The target is an HTH hxlR-type domain-containing protein from Bacillota.

Target sequence: MIEYKNKKYVCLLDLGFETIRGKWKSIIICHLYKGPKRFLELQRVTSGVSQKVLTEKLKELEEEEIVERIVYAEVPPRVEYKLSEKGRELGKAMKLIEEWSVKYYGNK

Starting binder sequence: MSEEEKRGKELVKEIMYGKNKKEALRELYRIMAENEERFKEIKENLKDAVLSSDLSEEKKELIADLIDEEGKKFLRER

This is the structural model for those sequences.
């Protein structure tokens, strides 16, 4: 039994999957693996996500130190999201899952 | 920093946190949107800044809608 932020997990793999649980977090990580993106760029590539849900998921990813928010001092300011080092390692795992999916489902 | 850049920063603060958001938006578009390409950049960057801010979700939606509505007016009046 693993305890993290007042929740109990069966093992570290269980905790790992919790950090990306749900539809959007893994998709966001995969897109950011390709490079930094702005909020509206992310919304465009995550078809069907609401502004509110995207905001929530980015906040959760920031709190877990998977995503970093970068503010460039311009007028108006330009804000980008990128993977942290922790997030890039998780992104490698997501790319492997994507490759697996392509292999077994990509010829529909 | 130029006087125009200082004014631009003041206008962004007014749009996000002030009372005179519409007037501030109109002036921002007027002084910084030299052409259609620049207009699109300013609008998108301002929306990204608002959506990425610590403002409440209700204020983010309100200001993002205002950015779009004032942008449409700006284009029609050119």
């Amino acid at each position: 039994m693993i305890e993290y932020k007042n929740k109990k997990y069966v093992c570290l793999l269980d905790l790992g999957f919790e950090t990306i649980r749900g539809k959007w977090k893994s998709i966001i990580i995969c897109h950011l693996y390709k490079g930094p993106k702005r909020f509206l760029e992310l919304q465009r590539v995550t078809s069907g996500v609401s502004q509110k849900v995207l905001t929530e998921k980015l906040k959760e990813l920031e709190e877990e130190e998977i995503v970093e928010r970068i503010v460039y001092a311009e007028v108006p300011p330009r804000v980008e999201y990128k993977l942290s080092e922790k997030g890039r390692e998780l992104g490698k795992a997501m790319k492997l899952i994507e490759e697996w999916s392509v292999k077994y489902y990509g010829n529909k | 920093m130029s006087e125009e850049e200082k004014r631009g920063k003041e206008l962004v603060k007014e749009i996000m946190y002030g009372k005179n958001k519409k007037e501030a938006l109109r002036e921002l578009y007027r002084i910084m949107a030299e052409n259609e390409e620049r207009f699109k950049e300013i609008k998108e960057n301002l929306k990204d800044a608002v959506l990425s801010s610590d403002l409440s979700e209700e204020k983010k939606e309100l200001i993002a809608d205002l950015i779009d509505e004032e942008g449409k007016k700006f284009l029609r009046e050119r």

All structures and binding effects described here were predicted by computer, not measured.

The first variant carried K9→M in helix 1 of the binder, and basically the swap left predicted binding where it was. Lysine and methionine both rested against target V75, which suggested that the contact used the aliphatic part of the side chain and had little need of its charge. The starting design remained the parent sequence.

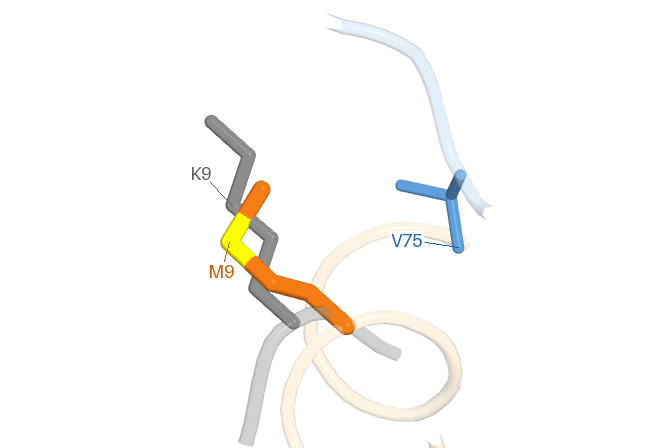
K9→M beside target V75, with the old side chain in gray, the new one in orange and the target in blue. The close-ups each come from a single predicted structure, whose polar contacts are dashed; the text goes by what most predictions agree on, which may be fewer bonds.

The predicted affinity conferred by E61→Q, in helix 4, roughly equalled that of the parent sequence. Glutamate and glutamine each only grazed target Q51, so removing the charge probably had little to disturb. The swap was not kept.

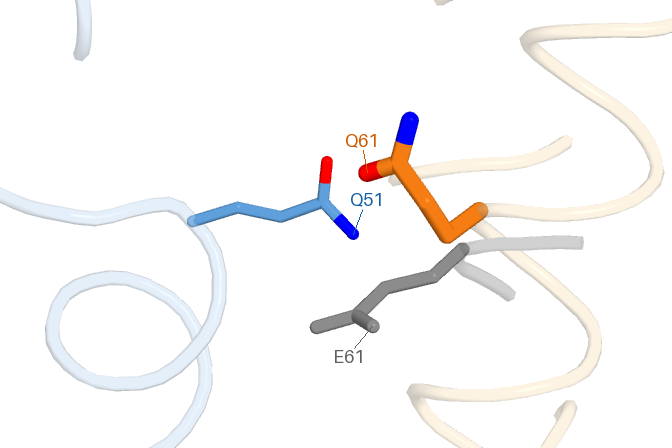
E61→Q beside target Q51.

Once K60→I was introduced next door, the modelled interaction weakened sharply, and the swap was dropped. The lysine had only brushed target Q51 and T55, yet the variant could not be placed on the target with any confidence. Such faint contacts did not explain the loss, although a β-branched residue may have suited helix 4 poorly.

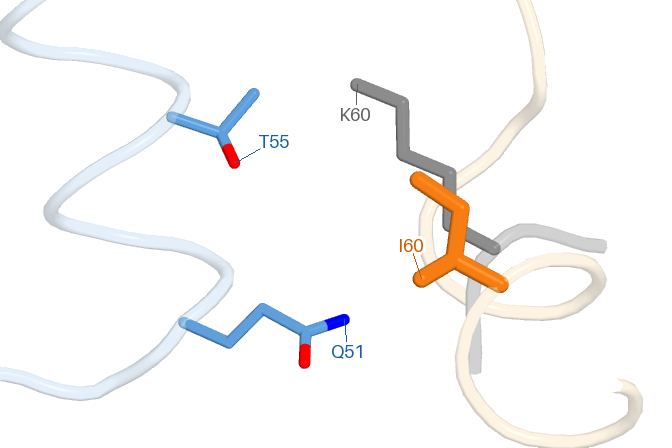
K60→I laid onto the earlier design's pose, with target Q51 and T55.

The M32→L/N45→R variant was predicted to gain affinity, and it became the parent sequence. In helix 2, leucine kept the methionine's contact with target V75. In helix 3, the asparagine had hydrogen-bonded to target R38 and leaned on P76. The arginine lay along target E74, P76 and R78, forming a salt bridge with E74 and a hydrogen bond to the P76 backbone, though its charge came close to that of R78. These were attractive explanations, but the gain belonged to the two swaps together.

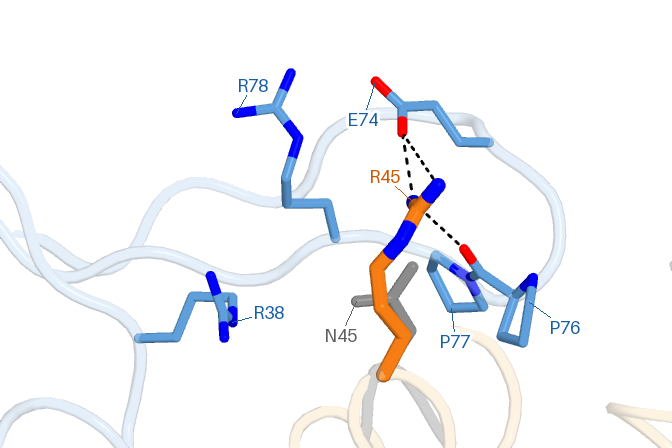
N45→R among target R38, E74, P76, P77 and R78.

With D65→K in helix 4, the computed affinity stayed about where it was. Neither side chain made a lasting contact with the target, which probably explained why a charge reversal was tolerated. Binder K47 came to rest on target L40 without evident benefit, and the parent sequence was retained.

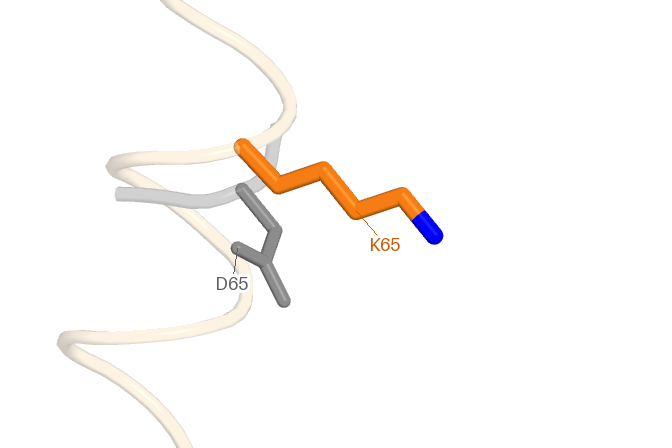
D65→K, with no target residue close enough to be drawn.

With L32→F/L46→V in place, the binder was predicted to underperform the parent sequence by a wide margin. The phenylalanine only skimmed target V75, where leucine had sat firmly, while the valine in helix 3 still met target P76. Binder S52 also lost its hydrogen bond to target Y81. An ill-fitting ring or a shortened side chain could each have loosened the fit, and both swaps were discarded.

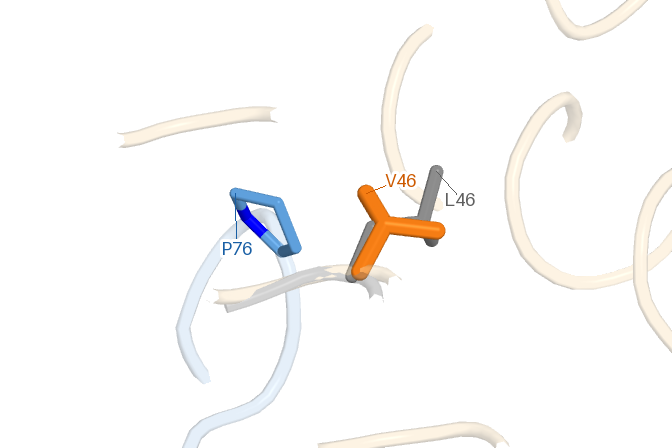
L46→V against target P76.

Basically, K9→R/I42→R pushed predicted binding downward. R9 made only glancing contact with target A73 and V75. In helix 3, R42 traded the isoleucine's nonpolar contact with target P76 for a hydrogen bond to the V75 backbone, and binder R45 lost its hydrogen bond to P76. Some packing appeared elsewhere, but this valine- and proline-rich loop may have been a poor partner for the added arginines. Neither swap was carried forward.

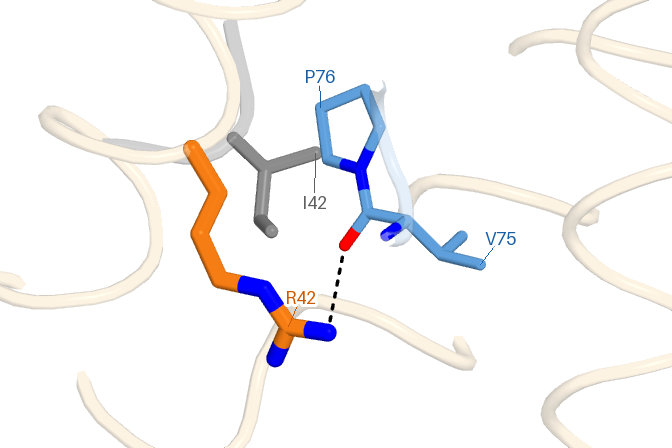
I42→R beside target V75 and P76.

The modelled affinity conferred by K60→F/E61→R trailed far behind that of the parent sequence, which was kept. F60 lost the lysine's light touch on target Q51 and T55, while R61 lay against target K52, where the glutamate had only grazed Q51. Pairing two basic side chains may have been costly. This was also another large loss with a hydrophobic residue at binder position 60, so that swap was equally suspect.

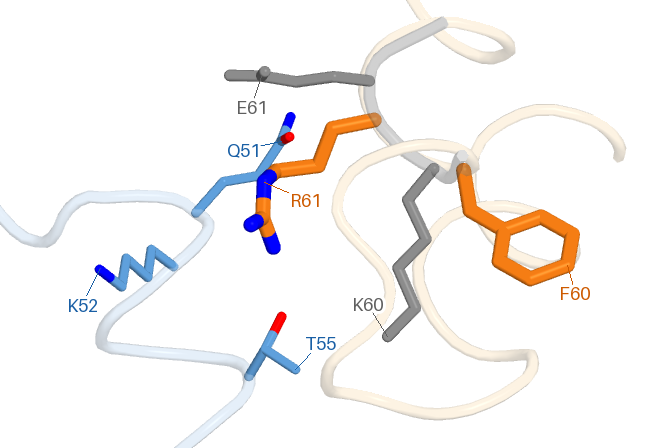
K60→F/E61→R near target Q51, K52 and T55.

Once K9→R/D48→V was introduced, the predicted interaction became much weaker. R9 still rested on target V75, but the helix 3 aspartate had formed a salt bridge with target R38 and a hydrogen bond to the L40 backbone, and valine could supply neither. It settled against target F39 and V79 in a shifted pose. Binder E41 now paired with R38, but binder E44 lost target R44, A49 lost target P77, and S52 lost its backbone hydrogen bond to target R69. D48 looked like an anchor, although the accompanying swap left that unproven. The variant was set aside.

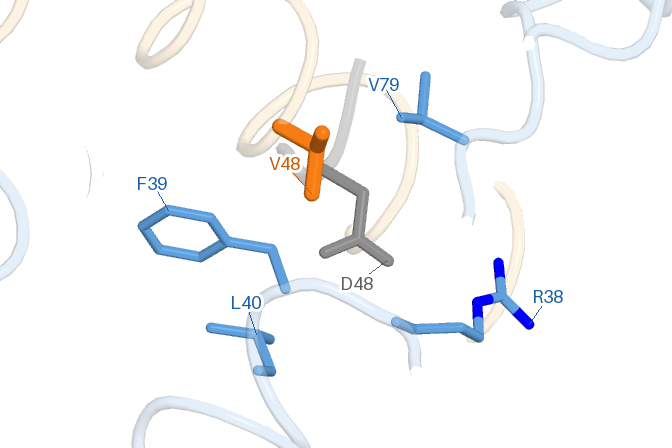
D48→V among target R38, F39, L40 and V79.

The L32→V variant was predicted to lose affinity. Valine, apparently too short, no longer held contact with target V75, and binder I42 came away from target P76. A new hydrogen bond from binder R45 to the V75 backbone did not compensate, so leucine stayed.

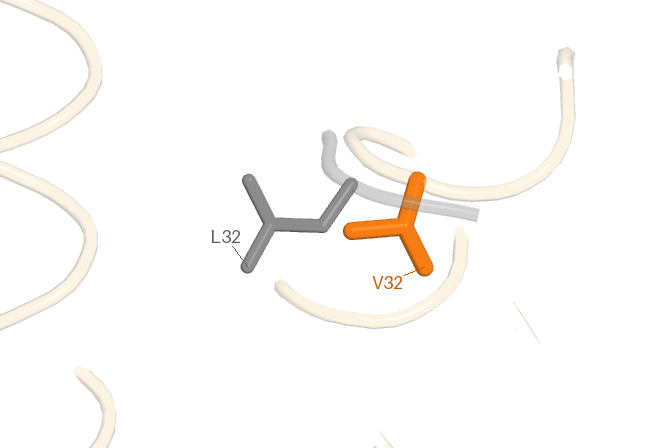
L32→V with the old binder laid onto the new pose and no target residue close enough to be drawn.

With L46→M/D48→K, the computed affinity fell steeply. No reliable binding pose emerged to replace the one in which L46 met target P76 and D48 engaged target R38 and L40. A lysine there would have faced a like charge and could not have accepted the backbone hydrogen bond. That was the likelier culprit, though the methionine could not be cleared, and both were dropped.

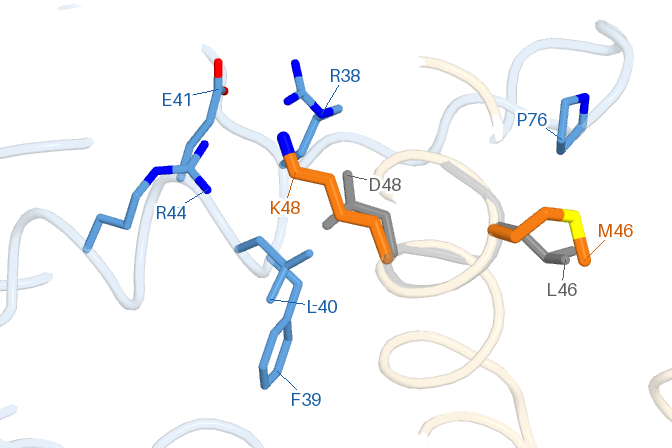
L46→M/D48→K laid onto the earlier design's pose, with target R38, F39, L40, E41, R44 and P76.

With E57→M in place in helix 4, the binder was predicted to outperform the parent sequence, and this variant took over that role. The glutamate had rested on target T55, whereas methionine spread across Q51, K52 and T55. Binder V12 also reached target P77. Those helical target residues are polar, but their side chains offer hydrocarbon surface that a flexible, nonpolar methionine could plausibly cover.

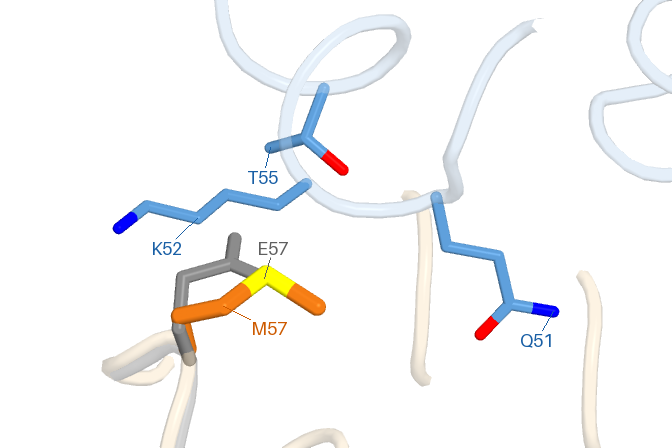
E57→M against target Q51, K52 and T55.

Basically, I42→W lowered predicted binding. The tryptophan covered target V75 as well as the P76 that isoleucine had touched, and binder R45 and D48 added hydrogen bonds to the target backbone. However, binder L32 lost target V75 and V12 lost target P77. The bulky ring seemed to gain its contact at its neighbours' expense, and isoleucine was retained.

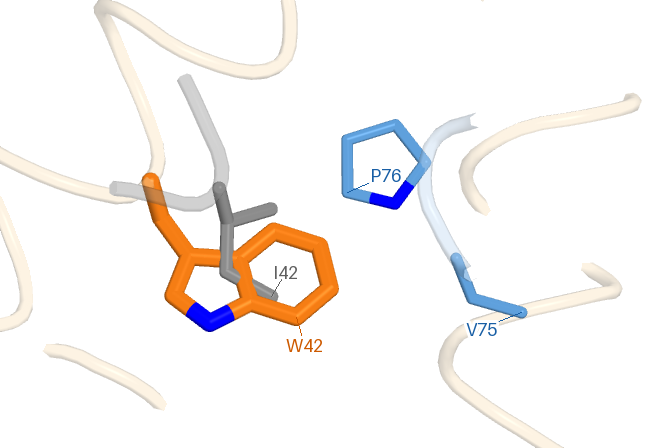
I42→W against target V75 and P76.

The predicted affinity conferred by A49→L, in helix 3, exceeded that of the parent sequence, and the swap was carried forward. Both residues met target P77, so the leucine probably filled the space beside the proline ring more completely. Binder K47 also settled on target L40, but that contact had appeared in neutral and losing variants too and was a weak explanation.

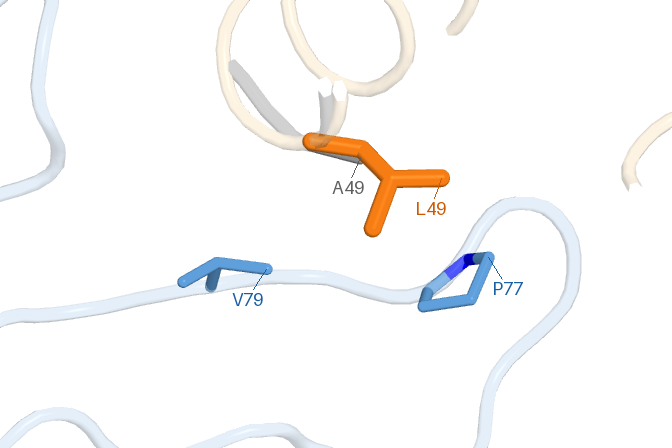
A49→L beside target P77 and V79.

Once S53→W was introduced in the loop after helix 3, the modelled interaction weakened. The serine had only brushed target R69, while the tryptophan lay on target V71. Meanwhile binder R45 lost its packing against target P76, and K47 left target L40. Accommodating the ring may have nudged helix 3 out of position, and the swap was not kept.

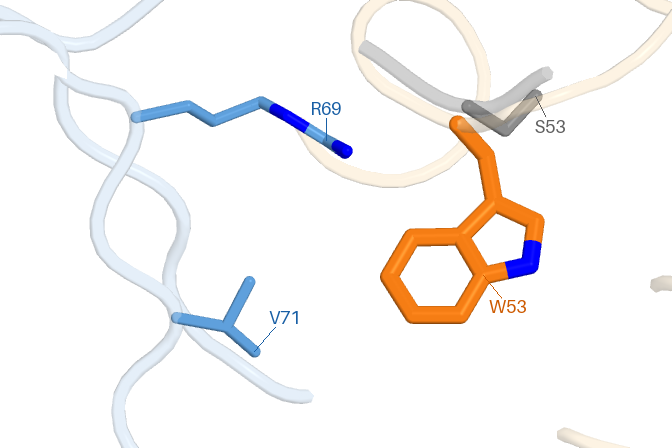
S53→W near target R69 and V71.

The D48→W variant was predicted to lose a great deal of affinity and was discarded. It gave no trustworthy pose, whereas the aspartate had paired with target R38 and hydrogen-bonded to the backbone of F39 and L40. Here the position was changed alone. Together with the valine and lysine variants, the result suggested that this site needed a compact, negatively charged hydrogen-bond acceptor.

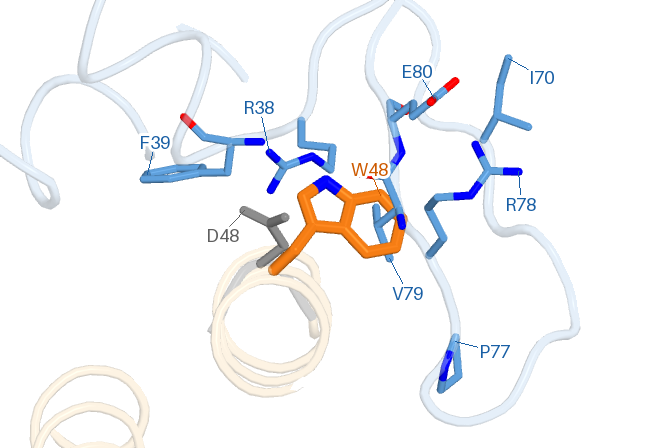
D48→W laid onto the earlier design's pose, with target R38, F39, P77, R78 and V79 among the surrounding residues.

With R45→D, the computed affinity dropped markedly, and arginine was retained. The aspartate formed a salt bridge with target R38 and still touched P76, but it gave up the E74 salt bridge and the hydrogen bond to the P76 backbone. Binder S52 also exchanged a hydrogen bond to target Y81 for one to R69. The arginine's reach and its ability to donate hydrogen bonds apparently outweighed the nearby charge of target R78.

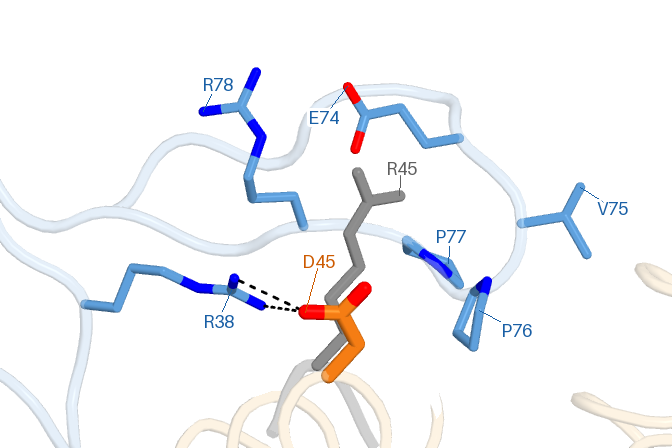
R45→D among target R38, E74, V75, P76, P77 and R78.

The best design of the run carried M32→L/N45→R/A49→L/E57→M. It was predicted to bind far better than the starting design, with a confidently modelled interface.

Final binder sequence: MSEEEKRGKELVKEIMYGKNKKEALRELYRILAENEERFKEIKERLKDLVLSSDLSMEKKELIADLIDEEGKKFLRER

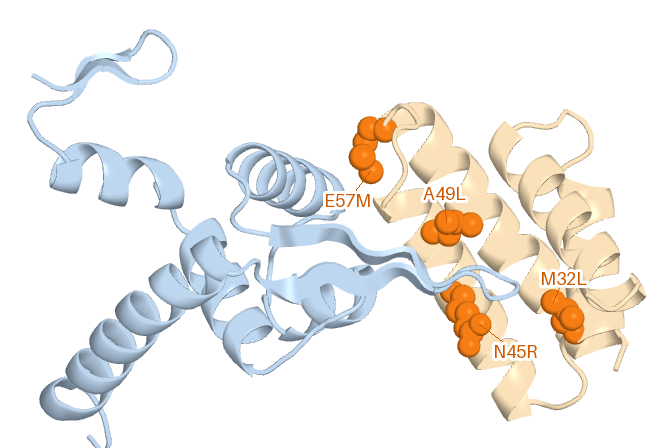
The final complex, with the target in pale blue, the binder in pale orange and the side chains that differ from the start as orange spheres.

Overall, the predictions favored a binder that enclosed the target's V75, P76 and P77 loop with well-fitted aliphatic side chains, supplied by binder V12, L32, I42, L46 and L49, with lysine or methionine serving equally at position 9. Size mattered in both directions, since leucine beat alanine at 49 and valine at 32, while tryptophan did worse than isoleucine at 42. The key polar contacts came from helix 3, where binder D48 engaged target R38 and the F39 and L40 backbone, and binder R45 engaged target E74 and the P76 backbone. Binder E44 paired with target R38 and R44, L51 sat on target F39, L40 and Q51, and S52 met target R69, V79 and Y81, though none of these was varied. Beside target Q51 and K52, methionine was preferred to glutamate at binder position 57.

The predictions argued against replacing binder D48, putting an acid at 45, placing tryptophan at 42 or 53, or making K60 hydrophobic. Binder positions 61 and 65 each tolerated a single swap of charge without benefit, and a new contact offered little when it displaced established ones.